Mutating a minibinder against a ComF family protein

The target, a ComF family protein from Chloroflexota: MPSKGHWEYLFYHLFWTGLDWLYPPNCGGCGKRGFKWCPDCQSNVKLLEDNLCPSCGQSSIHSSICYTCRHHPPVYRAARSWAVFDGPVQQALHRLKYERDVGLGDSLAQFMIELFNSLDWPVDVVVPVPLSSTRMKERGYNQAAFLAKPLALSLGLQYKPEAVQKVRNTRSQVELTAAERRENVKGAFLARTEIVKNCSILIVDDVMTSGATLNSCANALLDAHARQVYCLTFARAKNPQGDGRK

The starting binder, 94 residues long: SMPENLKEFLEAFYEELMKILEETKDKKERKEVIEGMKDFAAYMKEMLKAIKKDIENESDDDDDEDVKMELKMIDIMLEFFDQFEKEVKKIEKQ

Folding the sequences together gives this model.
Amino acid sequence: MPSKGHWEYLFYHLFWTGLDWLYPPNCGGCGKRGFKWCPDCQSNVKLLEDNLCPSCGQSSIHSSICYTCRHHPPVYRAARSWAVFDGPVQQALHRLKYERDVGLGDSLAQFMIELFNSLDWPVDVVVPVPLSSTRMKERGYNQAAFLAKPLALSLGLQYKPEAVQKVRNTRSQVELTAAERRENVKGAFLARTEIVKNCSILIVDDVMTSGATLNSCANALLDAHARQVYCLTFARAKNPQGDGRK
Amino acid sequence: SMPENLKEFLEAFYEELMKILEETKDKKERKEVIEGMKDFAAYMKEMLKAIKKDIENESDDDDDEDVKMELKMIDIMLEFFDQFEKEVKKIEKQ
């Protein structure tokens, strides 16, 4: 609840809003000029609002625990996603990831803030899913952080991206089959006990597919004695695919 | 030009932030505004440096005019935030 976080967020938000006046934005979903997020794209978003698995947040009849969570319960308390990874949502995340549209990240975080406020989750600390050192070297930035930082600051929560890191184990990762990567990335993350002990943690990522990455990250946090872990993503894949592939 | 327009925007943005600070009369809240300004500038610099590195690593052809302009705009913003931090630190000591 630091008051300086409120001012930091305000200045961050004012900066991007002001820049939009100078360089009018293109819609994150369709590219239409003059919009950050146009009404047509908003109308095409498939929101995840009702009939969700209470554990992983995928669509589930009568909001029952889905088959996967019954047989392979995740270690996190709950996961939720704002929308299905499709159409304009897919385009917006592509721009954030590959076109370095950081100002769009502030806009997209607003939807996640509204979702989080509806969930009544007790959270102390926000942590983005870290990239591996190899991915950081290639990309130079973590796109999940562009969502997690404004979310944490706007909500008055602590932002601690250093709380968890992806373990650099190239031999272990190289030797994993597609099936092993898809099911569980065991030992892929290490959390810092001094940061997370007895805290309720919110893990933030851009897209949830099978949830294996989120579960592995949550497991590392719990091994470091976090009290509990929740997960929030901007989008969720509508169908399990061979997601270890491009 | 786009670089000149960016510089004018940054000057106007600086003036708006200083107006907020001047209008904050409570000593406790004023201290929080200054700390927020320092944290904001540090975060923006960290982010801009990461983006610059990503552009430099991705570009195989440095003759791309769009890439040159993007890097120039980033450098203008980095210089602004360096100077912004210096000014906020001077104000903090007053």
């Amino acid at each position: 609840m630091p008051s300086k976080g409120h001012w930091e967020y305000l200045f961050y938000h004012l900066f991007w809003t002001g820049l939009d006046w100078l360089y009018p934005p293109n819609c994150g979903g369709c590219g239409k000029r003059g919009f950050k997020w146009c009404p047509d794209c908003q109308s095409n978003v498939k929101l995840l609002e009702d009939n969700l698995c209470p554990s992983c947040g995928q669509s589930s009849i009568h909001s029952s625990i889905c088959y996967t969570c019954r047989h392979h319960p995740p270690v996190y308390r709950a996961a939720r996603s704002w929308a299905v990874f499709d159409g304009p949502v897919q385009q917006a995340l592509h721009r954030l990831k590959y076109e370095r549209d950081v100002g769009l990240g502030d806009s997209l975080a607003q939807f996640m803030i509204e979702l989080f406020n509806s969930l009544d989750w007790p959270v102390d600390v926000v942590v983005p899913v870290p990239l591996s050192s190899t991915r950081m070297k290639e990309r130079g930035y973590n796109q999940a952080a562009f969502l997690a930082k404004p979310l944490a600051l706007s909500l008055g929560l602590q932002y601690k991206p250093e709380a968890v890191q992806k373990v650099r184990n190239t031999r272990s990762q190289v030797e994993l089959t597609a099936a092993e990567r898809r099911e569980n990335v065991k030992g892929a993350f290490l959390a810092r006990t001094e940061i997370v002990k007895n805290c309720s943690i919110l893990i933030v990522d851009d897209v949830m597919t099978s949830g294996a990455t989120l579960n592995s990250c949550a497991n590392a946090l719990l091994d470091a004695h976090a009290r509990q872990v929740y997960c929030l993503t901007f989008a969720r894949a509508k169908n399990p695919q061979g997601d270890g592939r491009k | 030009s786009m670089p000149e327009n960016l510089k004018e925007f940054l000057e106007a943005f600086y003036e708006e932030l200083m107006k907020i600070l001047e209008e904050t009369k409570d000593k406790k809240e004023r201290k929080e505004v200054i700390e927020g300004m320092k944290d904001f500038a540090a975060y923006m610099k960290e982010m801009l440096k990461a983006i610059k590195k990503d552009i430099e690593n991705e570009s195989d052809d440095d003759d791309d005019e769009d890439v040159k302009m993007e890097l120039k705009m980033i450098d203008i913003m980095l210089e602004f935030f360096d100077q912004f931090e210096k000014e906020v630190k001077k104000i903090e000591k007053q």

The site includes a hydrophobic target helix bearing W7, F11, Y12 and F15, and a more polar patch around target R100, R139 and Y141. Three binder helices meet this surface. All structures and binding changes here are computed predictions, not observations.

Each mutant is made from the best design so far, the incumbent, and its mutations are kept only if it is predicted to bind more strongly. Residues belong to the binder unless labelled as the target's.

1. With E29K and A50Q, the mutant is expected to be a weaker binder than the starting design. In helix 2, E29 rests against target W7, a contact lysine does not maintain. Position 50 only grazes target G140 with either side chain. The lost contact may matter, but the two mutations are not tested separately.

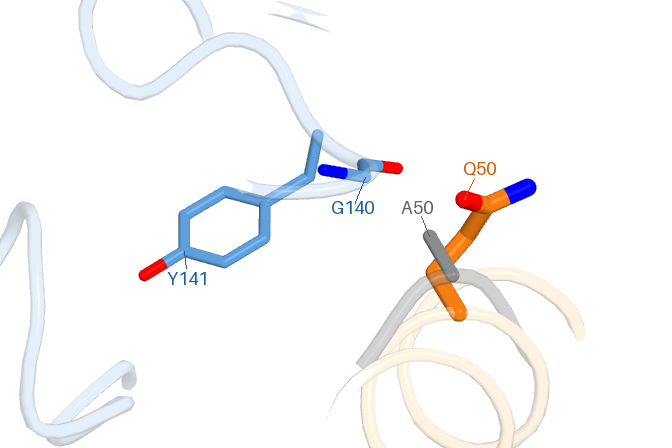
A50Q near target G140 and Y141, with the old side chain gray, the new one orange and target residues blue. The close-ups each come from a single predicted structure, whose polar contacts are dashed; some don't hold up in repeat predictions, and the text doesn't count them.

2. F13I and M73E leave predicted binding about the same. In helix 1, isoleucine keeps the contact of F13 with target F15 but no longer reaches target L14. In helix 3, E73 still lies against target Y23 and adds a hydrogen bond, while M2 loses its own to that residue. Gains and losses may cancel.

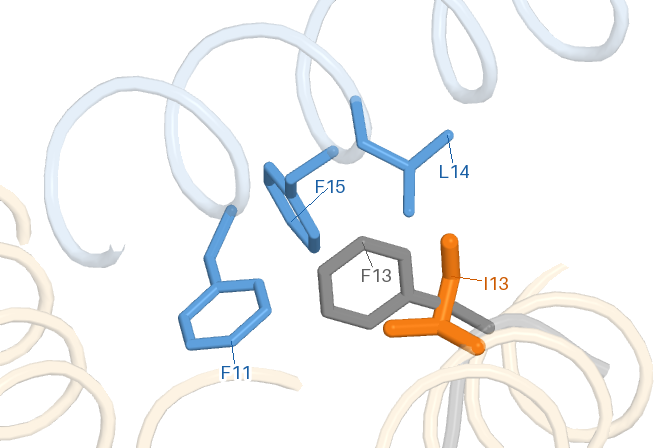
F13I beside target F11, L14 and F15.

3. L48F with D54S is expected to give a stronger binder, which becomes the incumbent. In helix 2, F48 reaches target F15, where leucine had no stable contact. S54 gives up the aspartate's salt bridge to target R100 but hydrogen-bonds to the backbone of target R139. Either added aromatic packing or a better-fitting polar group could be responsible.

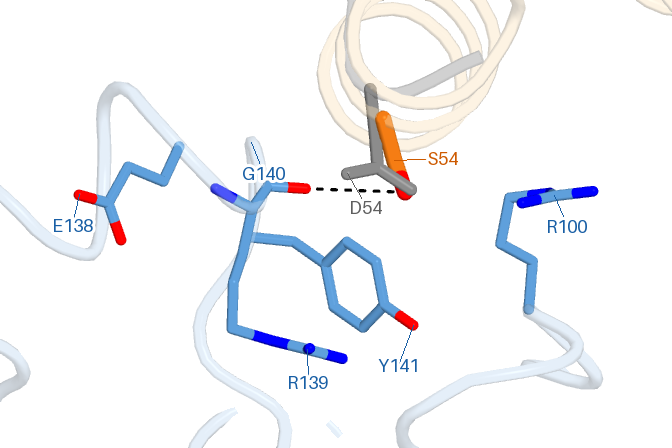
D54S among target R100, R139 and Y141.

4. A50Q and S54Y make an expected weaker binder. Glutamine loosens the contact of A50 with target Y141. Tyrosine loses the serine's hydrogen bond to target R139, and the salt bridge from E58 to target R100 also disappears. This corner may have little room for larger side chains.

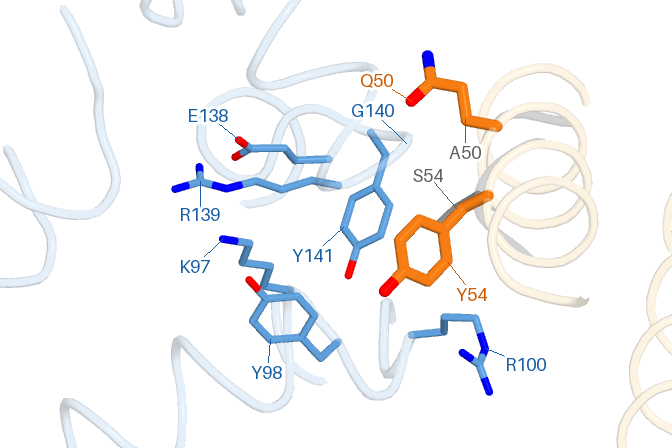
S54Y and A50Q near target R100, R139, G140 and Y141.

5. A stronger binder is expected from M47I and I51L, and both are carried forward. In helix 2, I47 retains target V102 and F146 but lets go of target W16, while L51 meets target R100 and V102 just as isoleucine did. The contacts do not explain the gain, which may reflect a subtler fit of hydrophobic shapes.

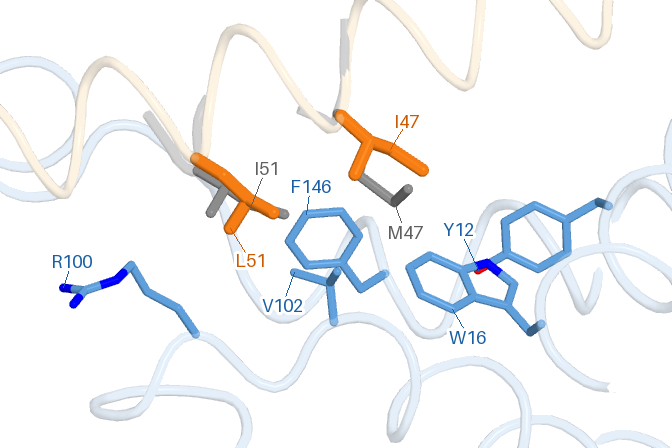
M47I and I51L with target W16, R100, V102 and F146.

6. The E23G, E32V and I55V mutant is expected to be a stronger binder and takes over as incumbent. Position 23 has no lasting target contact either way, and position 55 stays against target R100. V32 trades a hydrogen bond to the backbone of target K4 for packing against that residue. Elsewhere, L51 gains target Y141 and S54 hydrogen-bonds to target R100, so the benefit may be partly indirect.

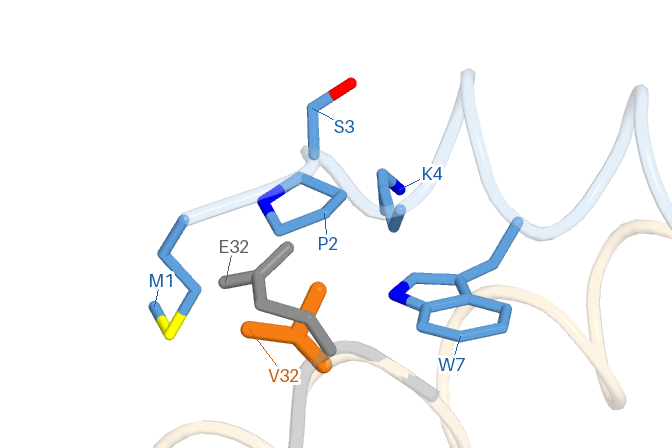
E32V beside target S3, K4 and W7.

7. L10K and V32A bring no appreciable change in expected binding. Lysine loses the faint contact of L10 with target F15, and alanine only brushes target S3 and K4, where valine packed. New contacts from I20 to target F11 and from E29 to target W7 may compensate.

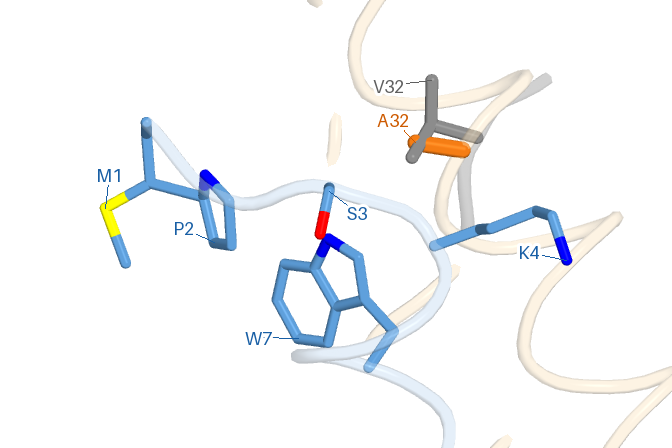
V32A beside target P2, S3, K4 and W7.

8. With F9Y, L10A and F48Y, the mutant is expected to bind about as well as the incumbent. Y9 preserves the ring's packing and adds hydrogen bonds to the backbone of target F15 and L19. However, Y48 only skims target F15, and A10 loses a marginal contact there, perhaps offsetting the new bonds.

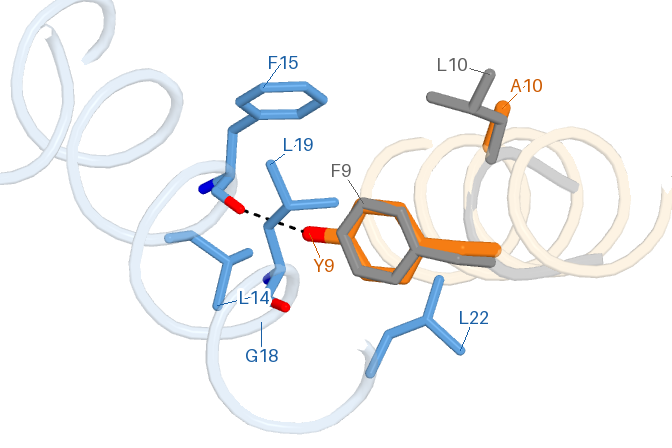
F9Y and L10A along target F15, G18, L19 and L22.

9. M44W plus L51F is expected to be a weaker binder. W44 gains target V102 but loses target F15, while F51 adds target F146 to the leucine's contacts. Nearby, Y43 and I47 both lose target Y12. The bulky rings plausibly disturb how the middle of helix 2 sits.

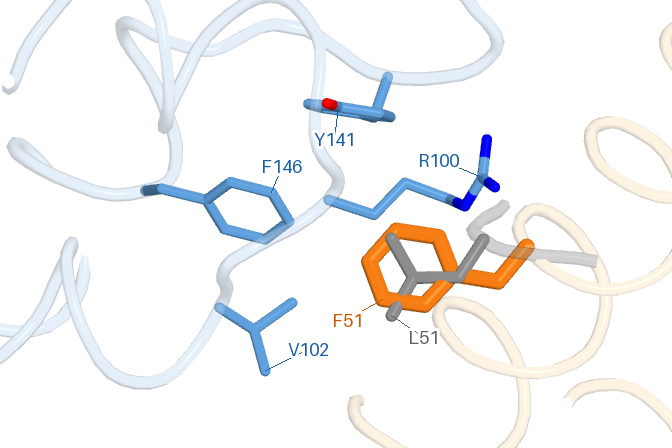
L51F among target R100, V102, Y141 and F146.

10. L6F, L51E and F81V together give an expected much weaker binder. F6 exchanges a backbone hydrogen bond with target Y23 for packing against target L19, and V81 loses the phenylalanine's contact with target F15. E51 loses target Y141 and puts a charge beside hydrophobic target V102. Stripping water from that carboxylate is probably costly, even with target R100 nearby, although all three mutations may contribute.

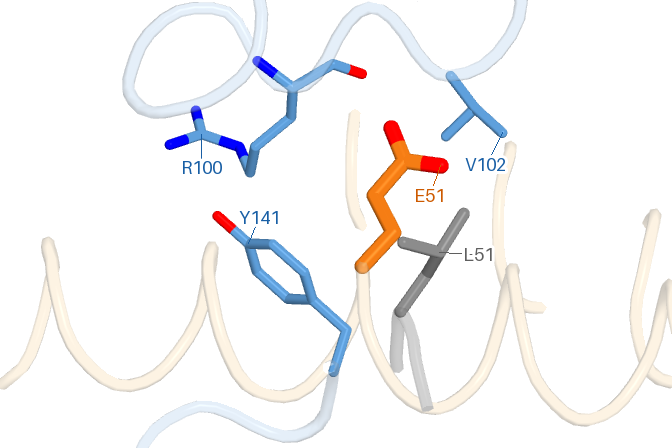
L51E among target R100, V102 and Y141.

11. For K53M with E70D, the prediction is a weaker binder. M53 gains only a glancing contact with target G140. In helix 3, D70 loses the glutamate's salt bridge to target R100, and S54 loses its hydrogen bond to the same arginine. Aspartate keeps the charge but, being one carbon shorter, probably cannot reach.

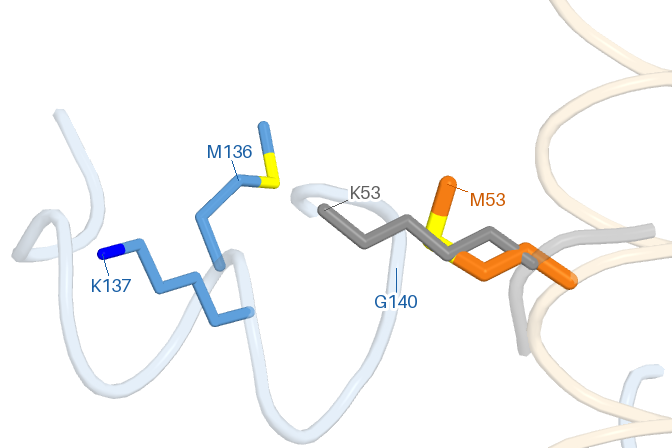
K53M near target M136, K137 and G140.

12. The M37E and D39W mutant is expected to be a far weaker binder. E37 still meets target F11, but now sets a charge against a nonpolar ring. W39 reaches target K149 and L153 while giving up the salt bridge to target K4. V32 and V33 also lose packing, suggesting that this end of helix 2 is unsettled.

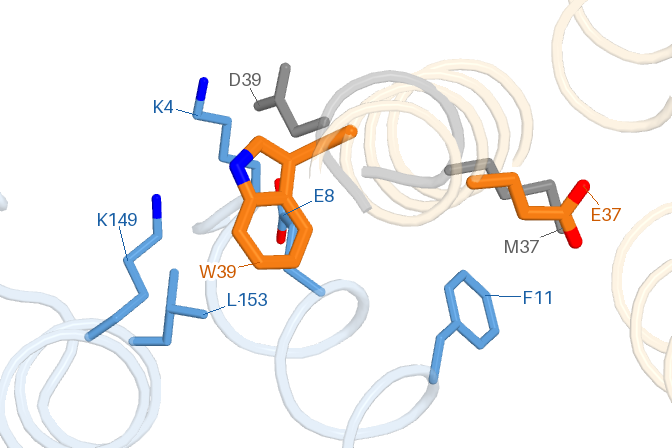
D39W and M37E with target K4, E8, F11, K149 and L153.

13. F9Y and F81P leave expected binding essentially unchanged. Y9 again hydrogen-bonds to the target backbone, while proline loses the contact of F81 with target F15. Proline usually strains a helix, so either position 81 is forgiving or the tyrosine makes up the difference.

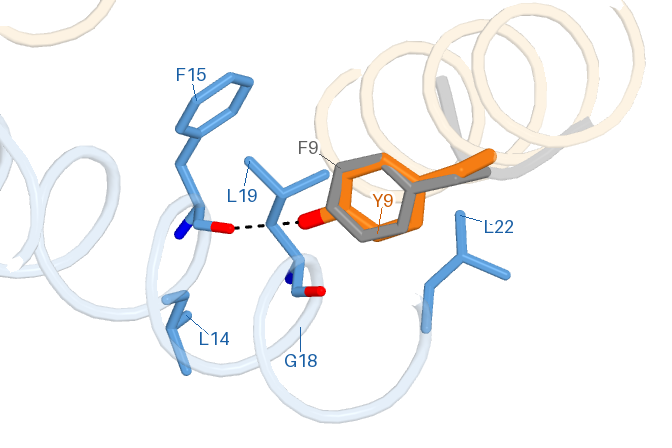
F9Y along target F15, G18, L19 and L22.

14. Neither a stronger nor a weaker binder is expected from L6A and V32I. Position 6 keeps its backbone hydrogen bond with target Y23, which evidently does not need the leucine side chain. I32 adds target M1 to the valine's contacts, with no apparent net benefit.

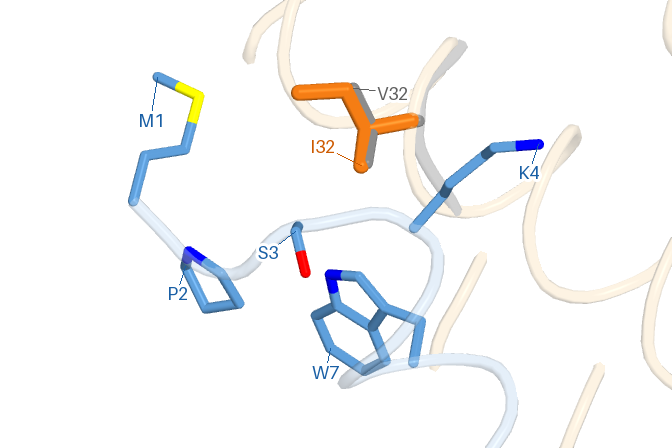
V32I beside target M1, S3 and K4.

15. K53I with E58D is predicted to roughly match the incumbent. I53 merely brushes target G140, where lysine had no stable contact. D58 preserves the salt bridge to target R100, so a shorter acid seems able to reach from here, unlike from position 70.

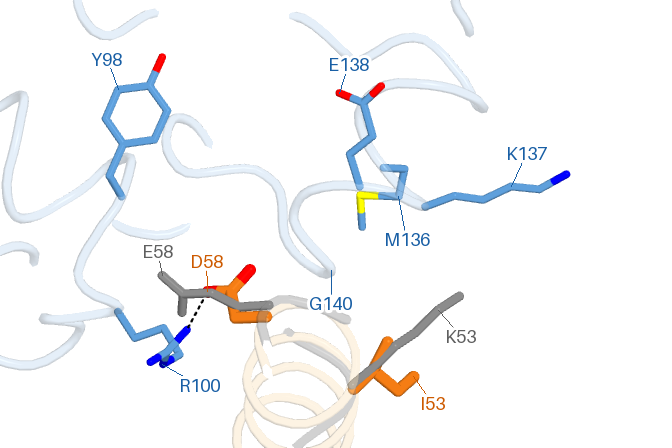
E58D and K53I near target R100, K137 and G140.

16. Y43E and E70D yield an expected weaker binder. E43 forms a salt bridge with target K149, but loses the tyrosine's packing against target Y12 and sits near the like charge of target E8. D70 again loses target R100. Either mutation could account for the decline.

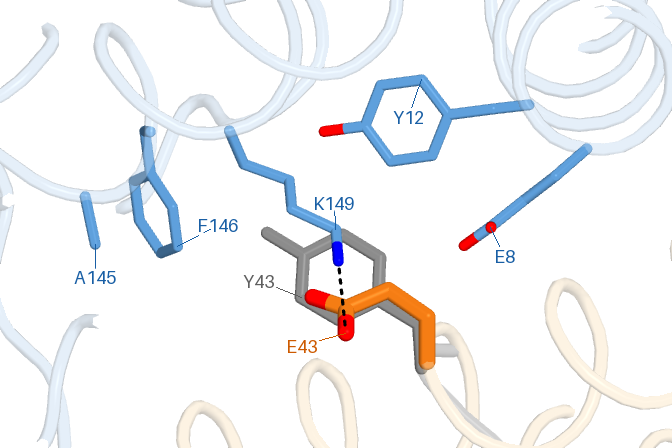
Y43E among target E8, Y12 and K149.

The best design is mutant 6, which carries E23G, E32V, M47I, L48F, I51L, D54S and I55V and is expected to be a far stronger binder than the start.

Its sequence: SMPENLKEFLEAFYEELMKILEGTKDKKERKVVIEGMKDFAAYMKEIFKALKKSVENESDDDDDEDVKMELKMIDIMLEFFDQFEKEVKKIEKQ

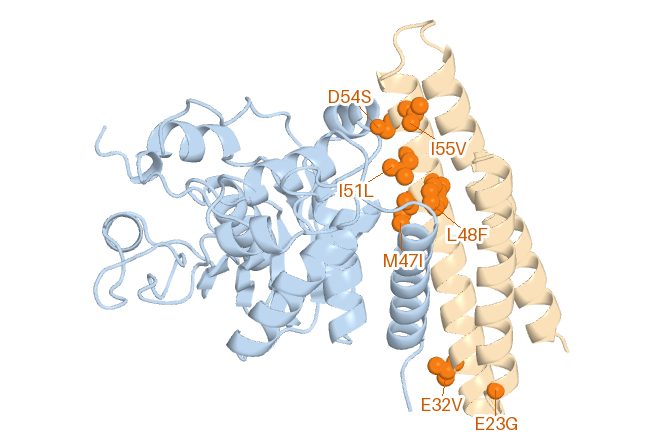
The final complex, with the target pale blue, the binder pale orange and side chains that differ from the start as orange spheres.

The predictions favor a binder with a hydrophobic face along the target helix: F9, F13, M37, F40, Y43, M44 and F48 together cover target F11, Y12 and F15. Beside target V102, they favor medium aliphatic side chains, as in I47 and L51. The polar contacts come from a small hydrogen-bonding serine at 54, either acid at 58 and the longer glutamate at 70, all around target R100, and from D39 paired with target K4. Positions 10 and 32 appear tolerant.

Since the mutations come in groups, single-residue lessons remain inferences. With that caution, the predictions argue against acids at 37, 43 or 51, bulky rings at 39, 44, 51 or 54, glutamine at 50 and a shortened side chain at 70.